# Substitutions in a nanobody designed against a Novosphingobium monooxygenase

The target is antibiotic biosynthesis monooxygenase from Novosphingobium sp.

Target sequence: MAEKENWGLLGRMVAKPGKRDELIAALQESSRDVPGKLVYLIQLEQDDPDAFWINEVWADKASYDACLTMPQVGRGMEAIQSLVAGMEHRTETVPLGDFD

Starting nanobody, numbered sequentially along the chain: QVKLEESGGGLVQAGGSLRLSCAASGSTFVIFKVGWFRQAPGKEREFVADIFVMFHFRYYADSVKGRFTIYRDNYKNTVYLQMNSLKPEDTAVYYCNAKDPDEKDDYWGQGTQVTVSS

Computed backbone of the complex, before any changes:
Amino acid sequence: MAEKENWGLLGRMVAKPGKRDELIAALQESSRDVPGKLVYLIQLEQDDPDAFWINEVWADKASYDACLTMPQVGRGMEAIQSLVAGMEHRTETVPLGDFD
Amino acid sequence: QVKLEESGGGLVQAGGSLRLSCAASGSTFVIFKVGWFRQAPGKEREFVADIFVMFHFRYYADSVKGRFTIYRDNYKNTVYLQMNSLKPEDTAVYYCNAKDPDEKDDYWGQGTQVTVSS
């Protein structure tokens, strides 16, 4: 049986004050239409207006590594850097489920 | 306050390998990227490699591409530099560096010596 190793990334990000919507938009744009991205779920914290969580699912680790070399992703990194205050709880996961 | 502690340096023969470690402690929430610089005697400190903490974008100096690999262990707040196919010209003190998102605060370790003999 061929084995598919979907690869996941979970993390918490805190935007600079008042910049959460802008930071989220930059993240979504930088990864738009990237091959191998199966899920890109952003969940806002209810009690911290600047905080949110990202839960990503990728076809495999190689697809994620390849996206890091795309020019649009690199350009997005600069925008993200200007909007972020901090990040924590970065966790690589093995996603379970059926991802389309 | 961020504190960085390097380890893993030493003496190795050309063609050998070493793994450097940079353990971060303190207010690590603010660290945006961690990297390595090196300084040989009589030369200026030069960039070797860095990694962005959340997404693991990696950048390498041309002189080390294909031989060195930077990676991070999320659970230990530790960044590693795997150095393979070492050459005498890689001999230097290697320094860990961390930067916040604005790059206004630089945090440096004390350095670890790497010596590559023929």

All structures and binding outcomes described here are computed, and none has been measured experimentally.

## 1. Met54Ile, His56Asp, Pro101Asp

In the starting nanobody, the initial baseline, Met54 of the CDR2 loop touches target Gly11, Met13, Met87 and Arg90. Neighbouring His56 hydrogen-bonds to target Arg90, and Pro101 in CDR3 contacts target Gln81 and Val84. The mutant's predicted affinity is far lower. No reliable binding mode emerges, and the loss cannot be assigned to one substitution.

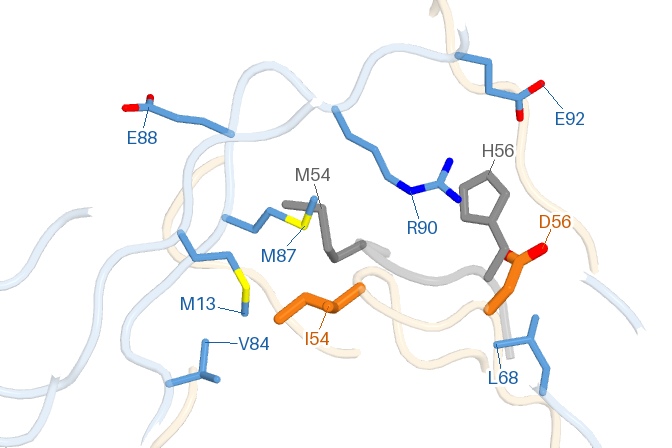
Met54Ile and His56Asp near target Met13, Met87 and Arg90, with old side chains gray, new ones orange and target residues blue. Only one of the repeated predictions is pictured each time, with dashes for its possible hydrogen bonds; the text follows the consensus of the predictions, so the two can differ.

## 2. Phe29Gly, Phe32Asn

In CDR1, Phe29 lies against target Val14 and the Ala85–Glu88 strand, while Phe32 touches target Met77, Gln81, Val84 and Met87. Computed binding drops sharply. The nanobody has no well-defined placement, plausibly because both rings covering this largely nonpolar surface are gone.

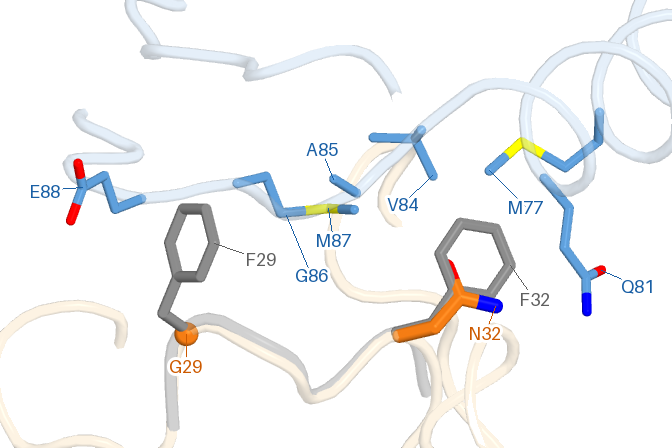
Phe29Gly and Phe32Asn, overlaid on the baseline pose, near target Met77, Val84 and Met87.

## 3. Phe55Met, Phe57Tyr

In CDR2, Phe55 contacts target Met13, Leu27 and Met77, and Phe57 rests on target helix residues Leu68, Val73, Gly74 and Met77. The mutant underperforms in silico. Its orientation is too uncertain to show whether the lost ring or the added hydroxyl matters.

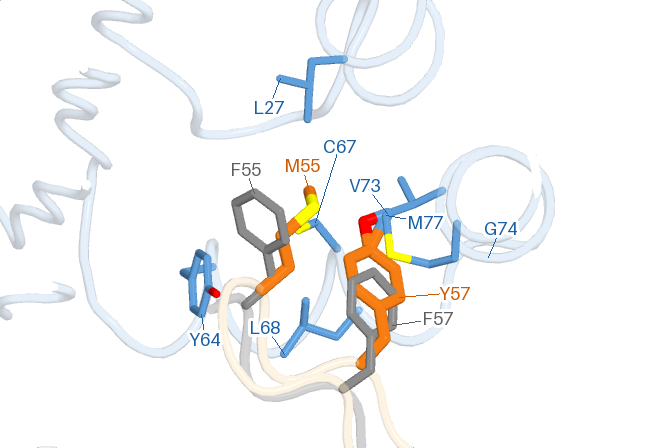
Phe55Met and Phe57Tyr near target Leu27, Leu68 and Met77.

## 4. Phe29Ile, Pro101Ala

Binder Phe29 makes a backbone hydrogen bond to target Met87, as binder Pro101 does to target Gln81. The predicted effect is strongly negative. No dependable complex forms; branched isoleucine may fit the strand poorly, but the alanine could also contribute.

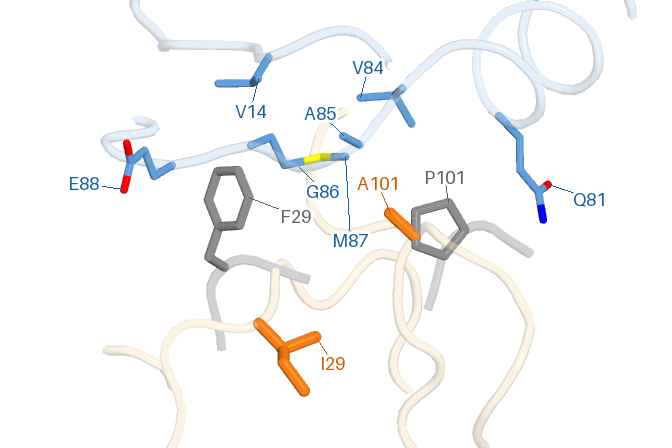
Phe29Ile and Pro101Ala, overlaid on the baseline pose, near target Val14, Gln81 and Met87.

## 5. Phe29Trp, Met54Glu

These substitutions enlarge the ring beside target Val14 and replace the methionine touching target Met13 and Met87 with an acid. Predicted affinity is much lower. The new contacts are unresolved, although burying a charge between methionines is a likely penalty.

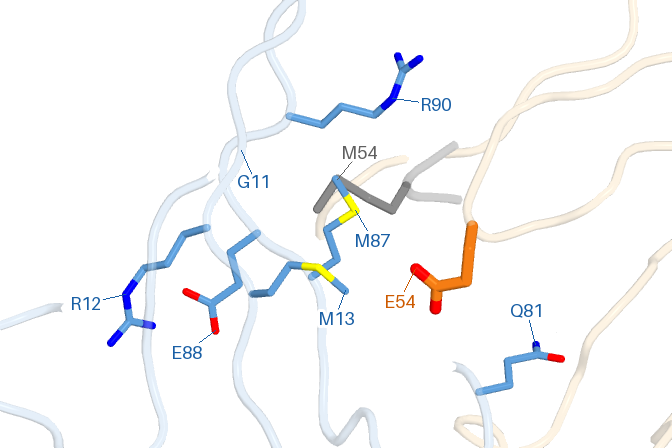
Met54Glu near target Met13, Met87 and Arg90.

## 6. Val53Gly, Glu103Lys

Val53 in CDR2 only grazes target Arg90, while Glu103 in CDR3 hydrogen-bonds to target Gln81. The modelled interface deteriorates severely, leaving no settled pose. Glycine may loosen the loop, or the charge reversal may be unfavorable; the sparse original contacts explain little.

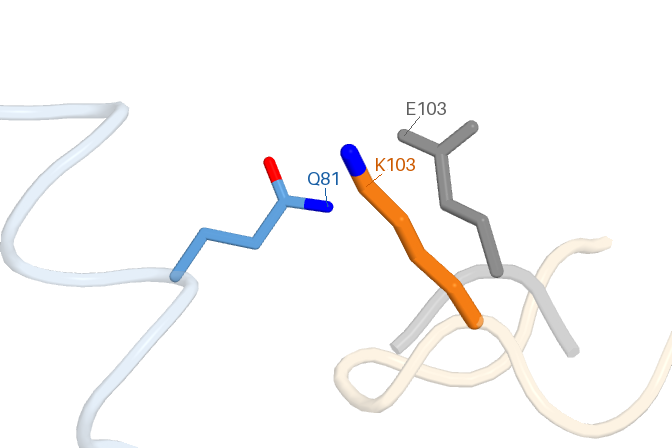
Glu103Lys, overlaid on the baseline pose, near target Gln81.

## 7. Met54Trp, Pro101Met

Binder Met54 sits over target Gly11, Met13, Met87 and Arg90, and binder Pro101 against target Val84. Computed binding goes up, and this mutant becomes the baseline. Trp54 additionally reaches target Leu9 and Arg12, while Met101 extends to target Gly86 and Met87. Both keep their backbone hydrogen bonds. The larger hydrophobic side chains probably cover the strands more fully, though their contributions are not separated.

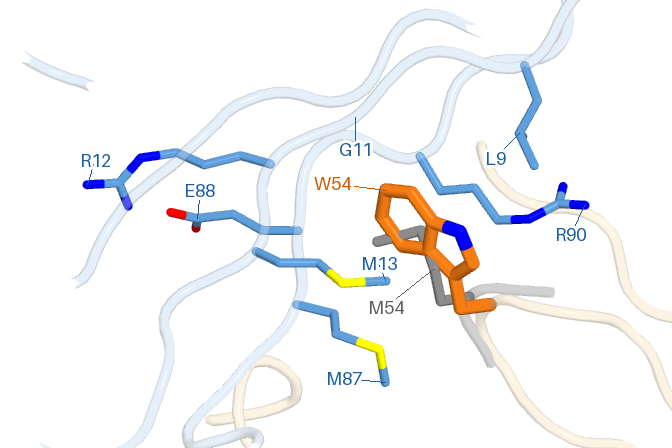
Met54Trp near target Leu9, Gly11, Arg12 and Met13.

## 8. Phe57Tyr, Lys99Phe, Lys104Asp

Binder Phe57 covers the target's helical patch around Leu68, whereas neither CDR3 lysine has a stable partner. The mutant outperforms the baseline in silico and replaces it. Tyr57 retains the patch, Phe99 meets target Gln81, and Asp104 takes over the salt bridge to target Lys16 from binder Asp102. Added packing may outweigh the hydrogen bonds that CDR3 loses to target Gln81. Tolerance of tyrosine here points toward Phe55Met as the liability in mutant 3.

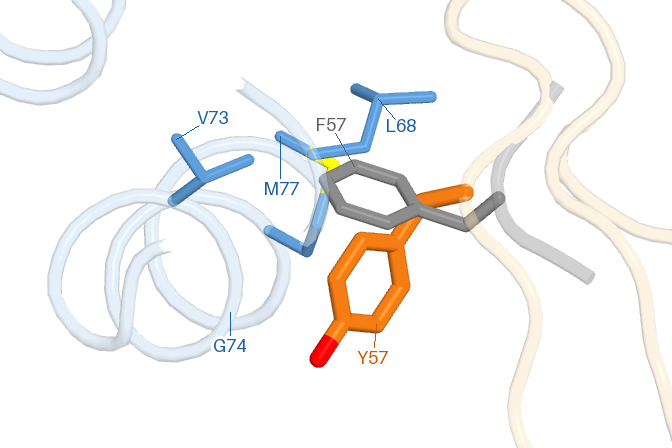
Phe57Tyr near target Leu68, Val73, Gly74 and Met77.

## 9. Phe99Leu, Asp104Arg

Binder Phe99 leans on target Gln81, and binder Asp104 pairs with target Lys16. Predicted affinity is lower. Neither replacement holds a contact, presumably because leucine lacks the ring's reach and arginine cannot pair with lysine.

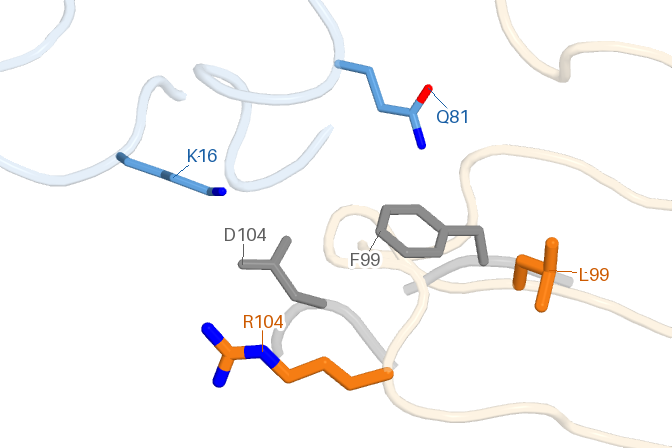
Asp104Arg and Phe99Leu near target Lys16 and Gln81.

## 10. Phe99Lys, Met101Leu

In CDR3, Phe99 touches target Gln81, and Met101 spans target Val84 through Met87. Computed binding goes down steeply. Lys99 finds no partner, and Leu101 misses target Met87. As in mutant 9, binder Phe32 loses target Ile80 and Val84, suggesting that the ring at 99 helps support it.

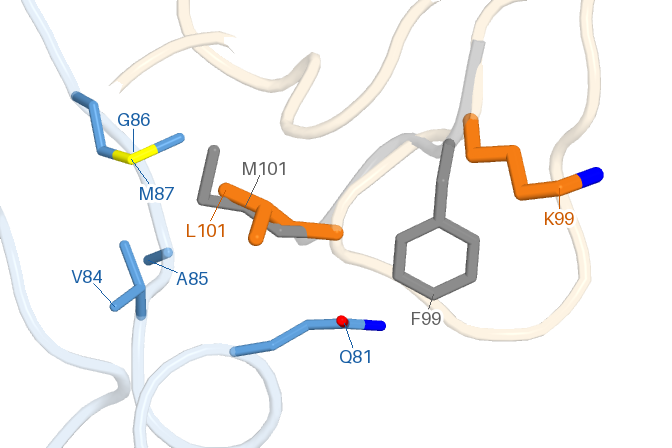
Met101Leu and Phe99Lys near target Gln81, Val84 and Met87.

## 11. Val30Asn, Asp105Val

Val30 in CDR1 brushes target Ala85, and Asp105 in CDR3 has no persistent contact. The predicted effect is positive, and both substitutions enter the baseline. Asn30 hydrogen-bonds to the backbone of target Ala85, a plausible source of the gain. Val105 stays unengaged but could act indirectly.

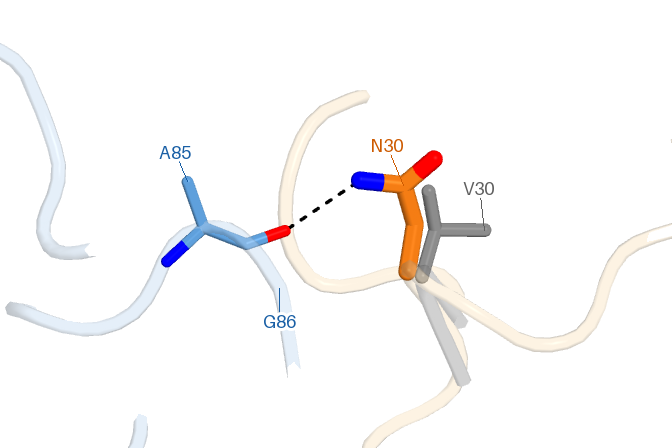
Val30Asn near target Ala85 and Gly86.

## 12. Asn30Ser, Tyr57Pro

Binder Asn30 bonds to target Ala85, and binder Tyr57 covers the helical patch. The mutant underperforms by a wide margin in silico. Ser30 loses the hydrogen bond, and Pro57 loses target Val73 and Gly74. Both may be too short, and proline could also distort CDR2.

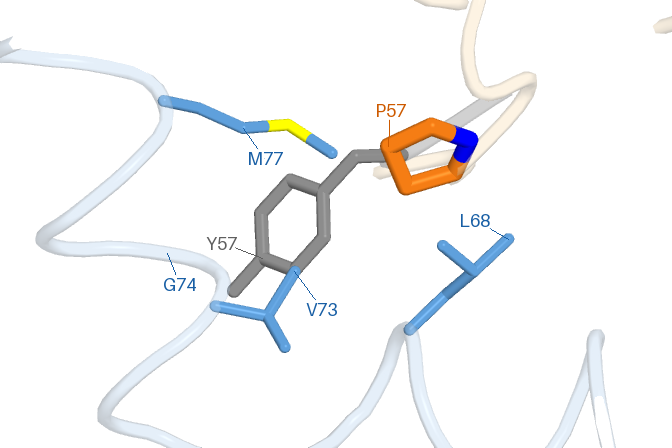
Tyr57Pro near target Leu68, Val73, Gly74 and Met77.

## 13. Phe29Leu, Tyr57Asp, Phe99Leu

These binder rings contact the target's Met87 strand, helical patch and Gln81, respectively. Predicted affinity falls far below the baseline. The nanobody cannot be placed reliably, consistent with lost aromatic packing and a charge facing nonpolar residues.

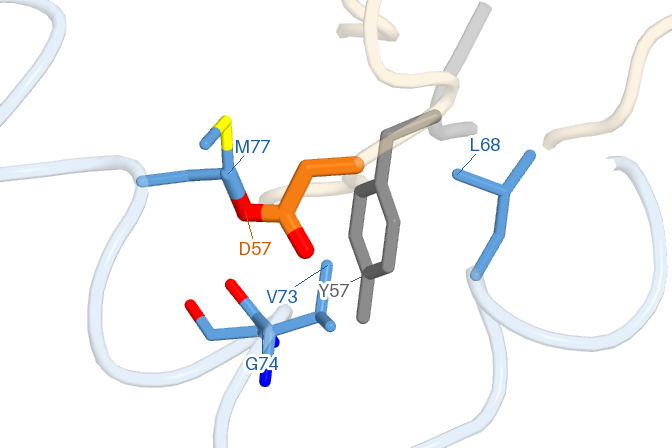
Tyr57Asp near target Leu68, Val73 and Met77.

## 14. Tyr57Thr, Met101Trp

Binder Tyr57 spans the helical patch, while binder Met101 lies on target Val84, Ala85 and Met87. The modelled interface deteriorates. Thr57 keeps only target Met77. Trp101 reaches target Ile80 and Gln81, but binder Phe32 loses target Ile80 and Val84, so crowding may compound the reduced coverage.

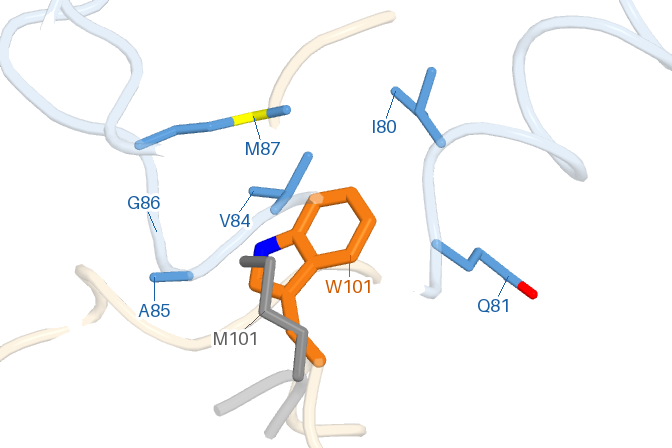
Met101Trp near target Ile80, Gln81, Val84 and Met87.

## 15. Phe29Asn, Phe52Leu

Binder Phe29 lies along the target's Met87 strand, and Phe52 in CDR2 touches target Met77. Computed binding goes down. Leu52 preserves its contact, whereas Asn29 gives up the backbone hydrogen bond and nearly all packing, making it the likelier cause.

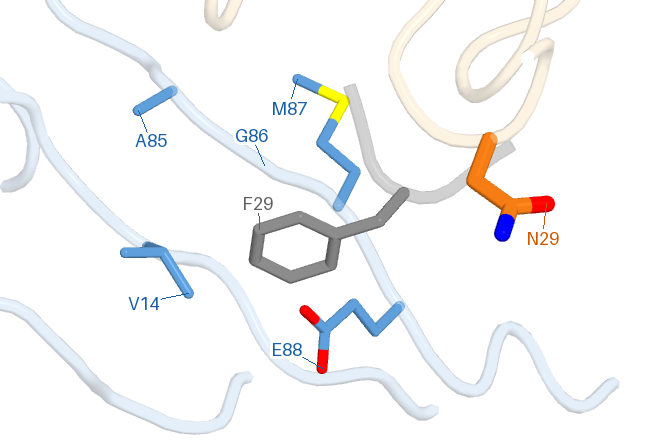
Phe29Asn near target Val14, Gly86, Met87 and Glu88.

## 16. Phe52Ala, Asp102Glu

Binder Phe52 rests on target Met77, and Asp102 in CDR3 skims target Ala85. Predicted affinity is higher, and the mutant becomes the baseline. Both new residues make only marginal contact. In the binder framework, Arg72 no longer sits near the like-charged target Arg90, but Asn74 loses its hydrogen bonds to that residue. The contacts do not clearly explain the gain.

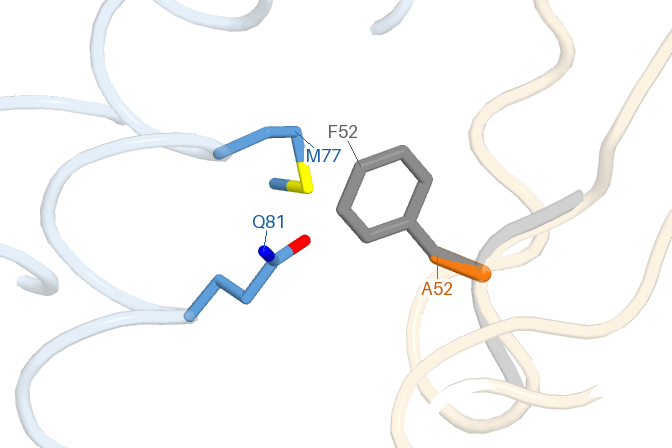
Phe52Ala near target Met77 and Gln81.

## 17. Phe55Val, Tyr57Phe

Binder Phe55 nestles among target Met13, Leu27, Met77 and Ile80, with binder Tyr57 on the helical patch. The predicted effect is large and negative, with no convincing pose. Earlier baselines accommodate Phe57, so valine probably underfills the pocket.

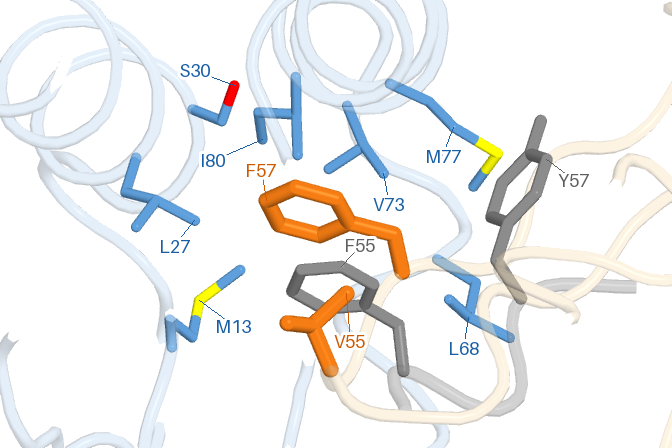
Tyr57Phe and Phe55Val near target Met13, Leu27, Leu68 and Met77.

## 18. Ile31Leu, Tyr57Thr

Ile31 in CDR1 scarcely reaches target Met87, while binder Tyr57 contacts target Leu68, Val73, Gly74 and Met77. Computed binding declines greatly. Leu31 remains peripheral, and Thr57 only grazes the patch. Losing the ring likely dominates, despite a re-formed salt bridge from binder Asp104 to target Lys16.

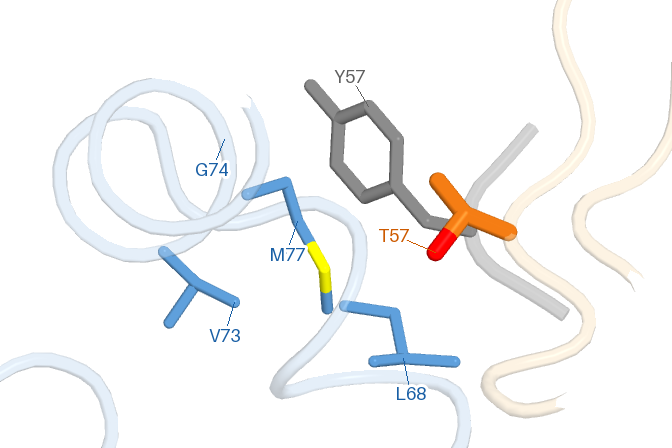
Tyr57Thr near target Leu68, Val73, Gly74 and Met77.

## 19. Phe32Trp, Phe55Trp

Binder Phe32 touches target Ile80, Gln81 and Val84, and binder Phe55 occupies the pocket containing target Leu27. Predicted affinity is essentially unchanged, and the baseline stays. Trp32 adds target Met77, Met87 and a hydrogen bond to Gln81, while Trp55 loses target Leu27. The substitutions may each be neutral or may offset one another.

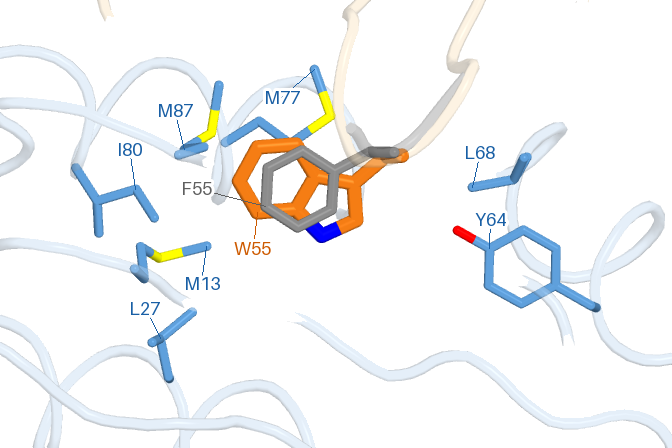
Phe55Trp near target Met13, Leu27, Met77 and Ile80.

## Final design and target preferences

Mutant 16 is the best design, with far higher predicted affinity than the start and a confidently modelled interface. It carries Val30Asn, Phe52Ala, Met54Trp, Phe57Tyr, Lys99Phe, Pro101Met, Asp102Glu, Lys104Asp and Asp105Val.

Final sequence: QVKLEESGGGLVQAGGSLRLSCAASGSTFNIFKVGWFRQAPGKEREFVADIAVWFHYRYYADSVKGRFTIYRDNYKNTVYLQMNSLKPEDTAVYYCNAFDMEEDVDYWGQGTQVTVSS

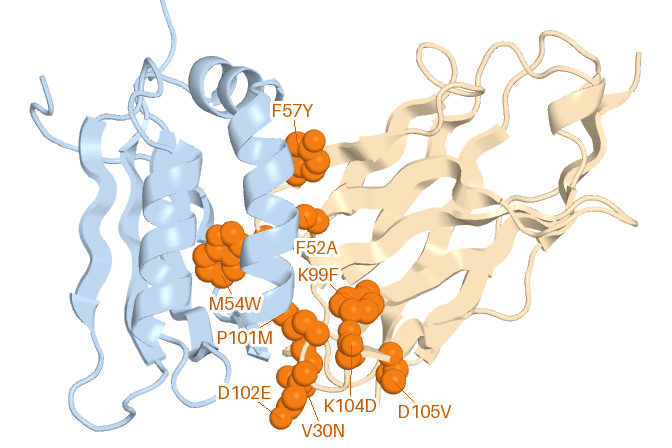
The final complex, with the target pale blue, the binder pale orange and side chains that differ from the start as orange spheres.

The predictions favor broad hydrophobic coverage of the target's strands and helices, although every mutant combines substitutions, so individual preferences are inferred. In CDR2, they favor tryptophan at 54 over target Gly11 and Met13, a large aromatic at 55 in the pocket by target Met77 and Ile80, and tyrosine or phenylalanine at 57 on the helical patch. Binder position 52 needs no ring.

Elsewhere on the binder, the models prefer phenylalanine at 29 and flexible methionine at 101 along the target's Met87 strand, with aromatics at 32 and 99 around target Gln81. Hydrogen bonds supplement this packing, including that from binder Asn30 to the backbone of target Ala85.

The predictions disfavor smaller, nonaromatic residues at binder positions 29, 32, 55, 57 and 99, and acids at 54 or 57. Mutants that introduce glycine at 53 or positive charge at 103 or 104 also underperform in silico.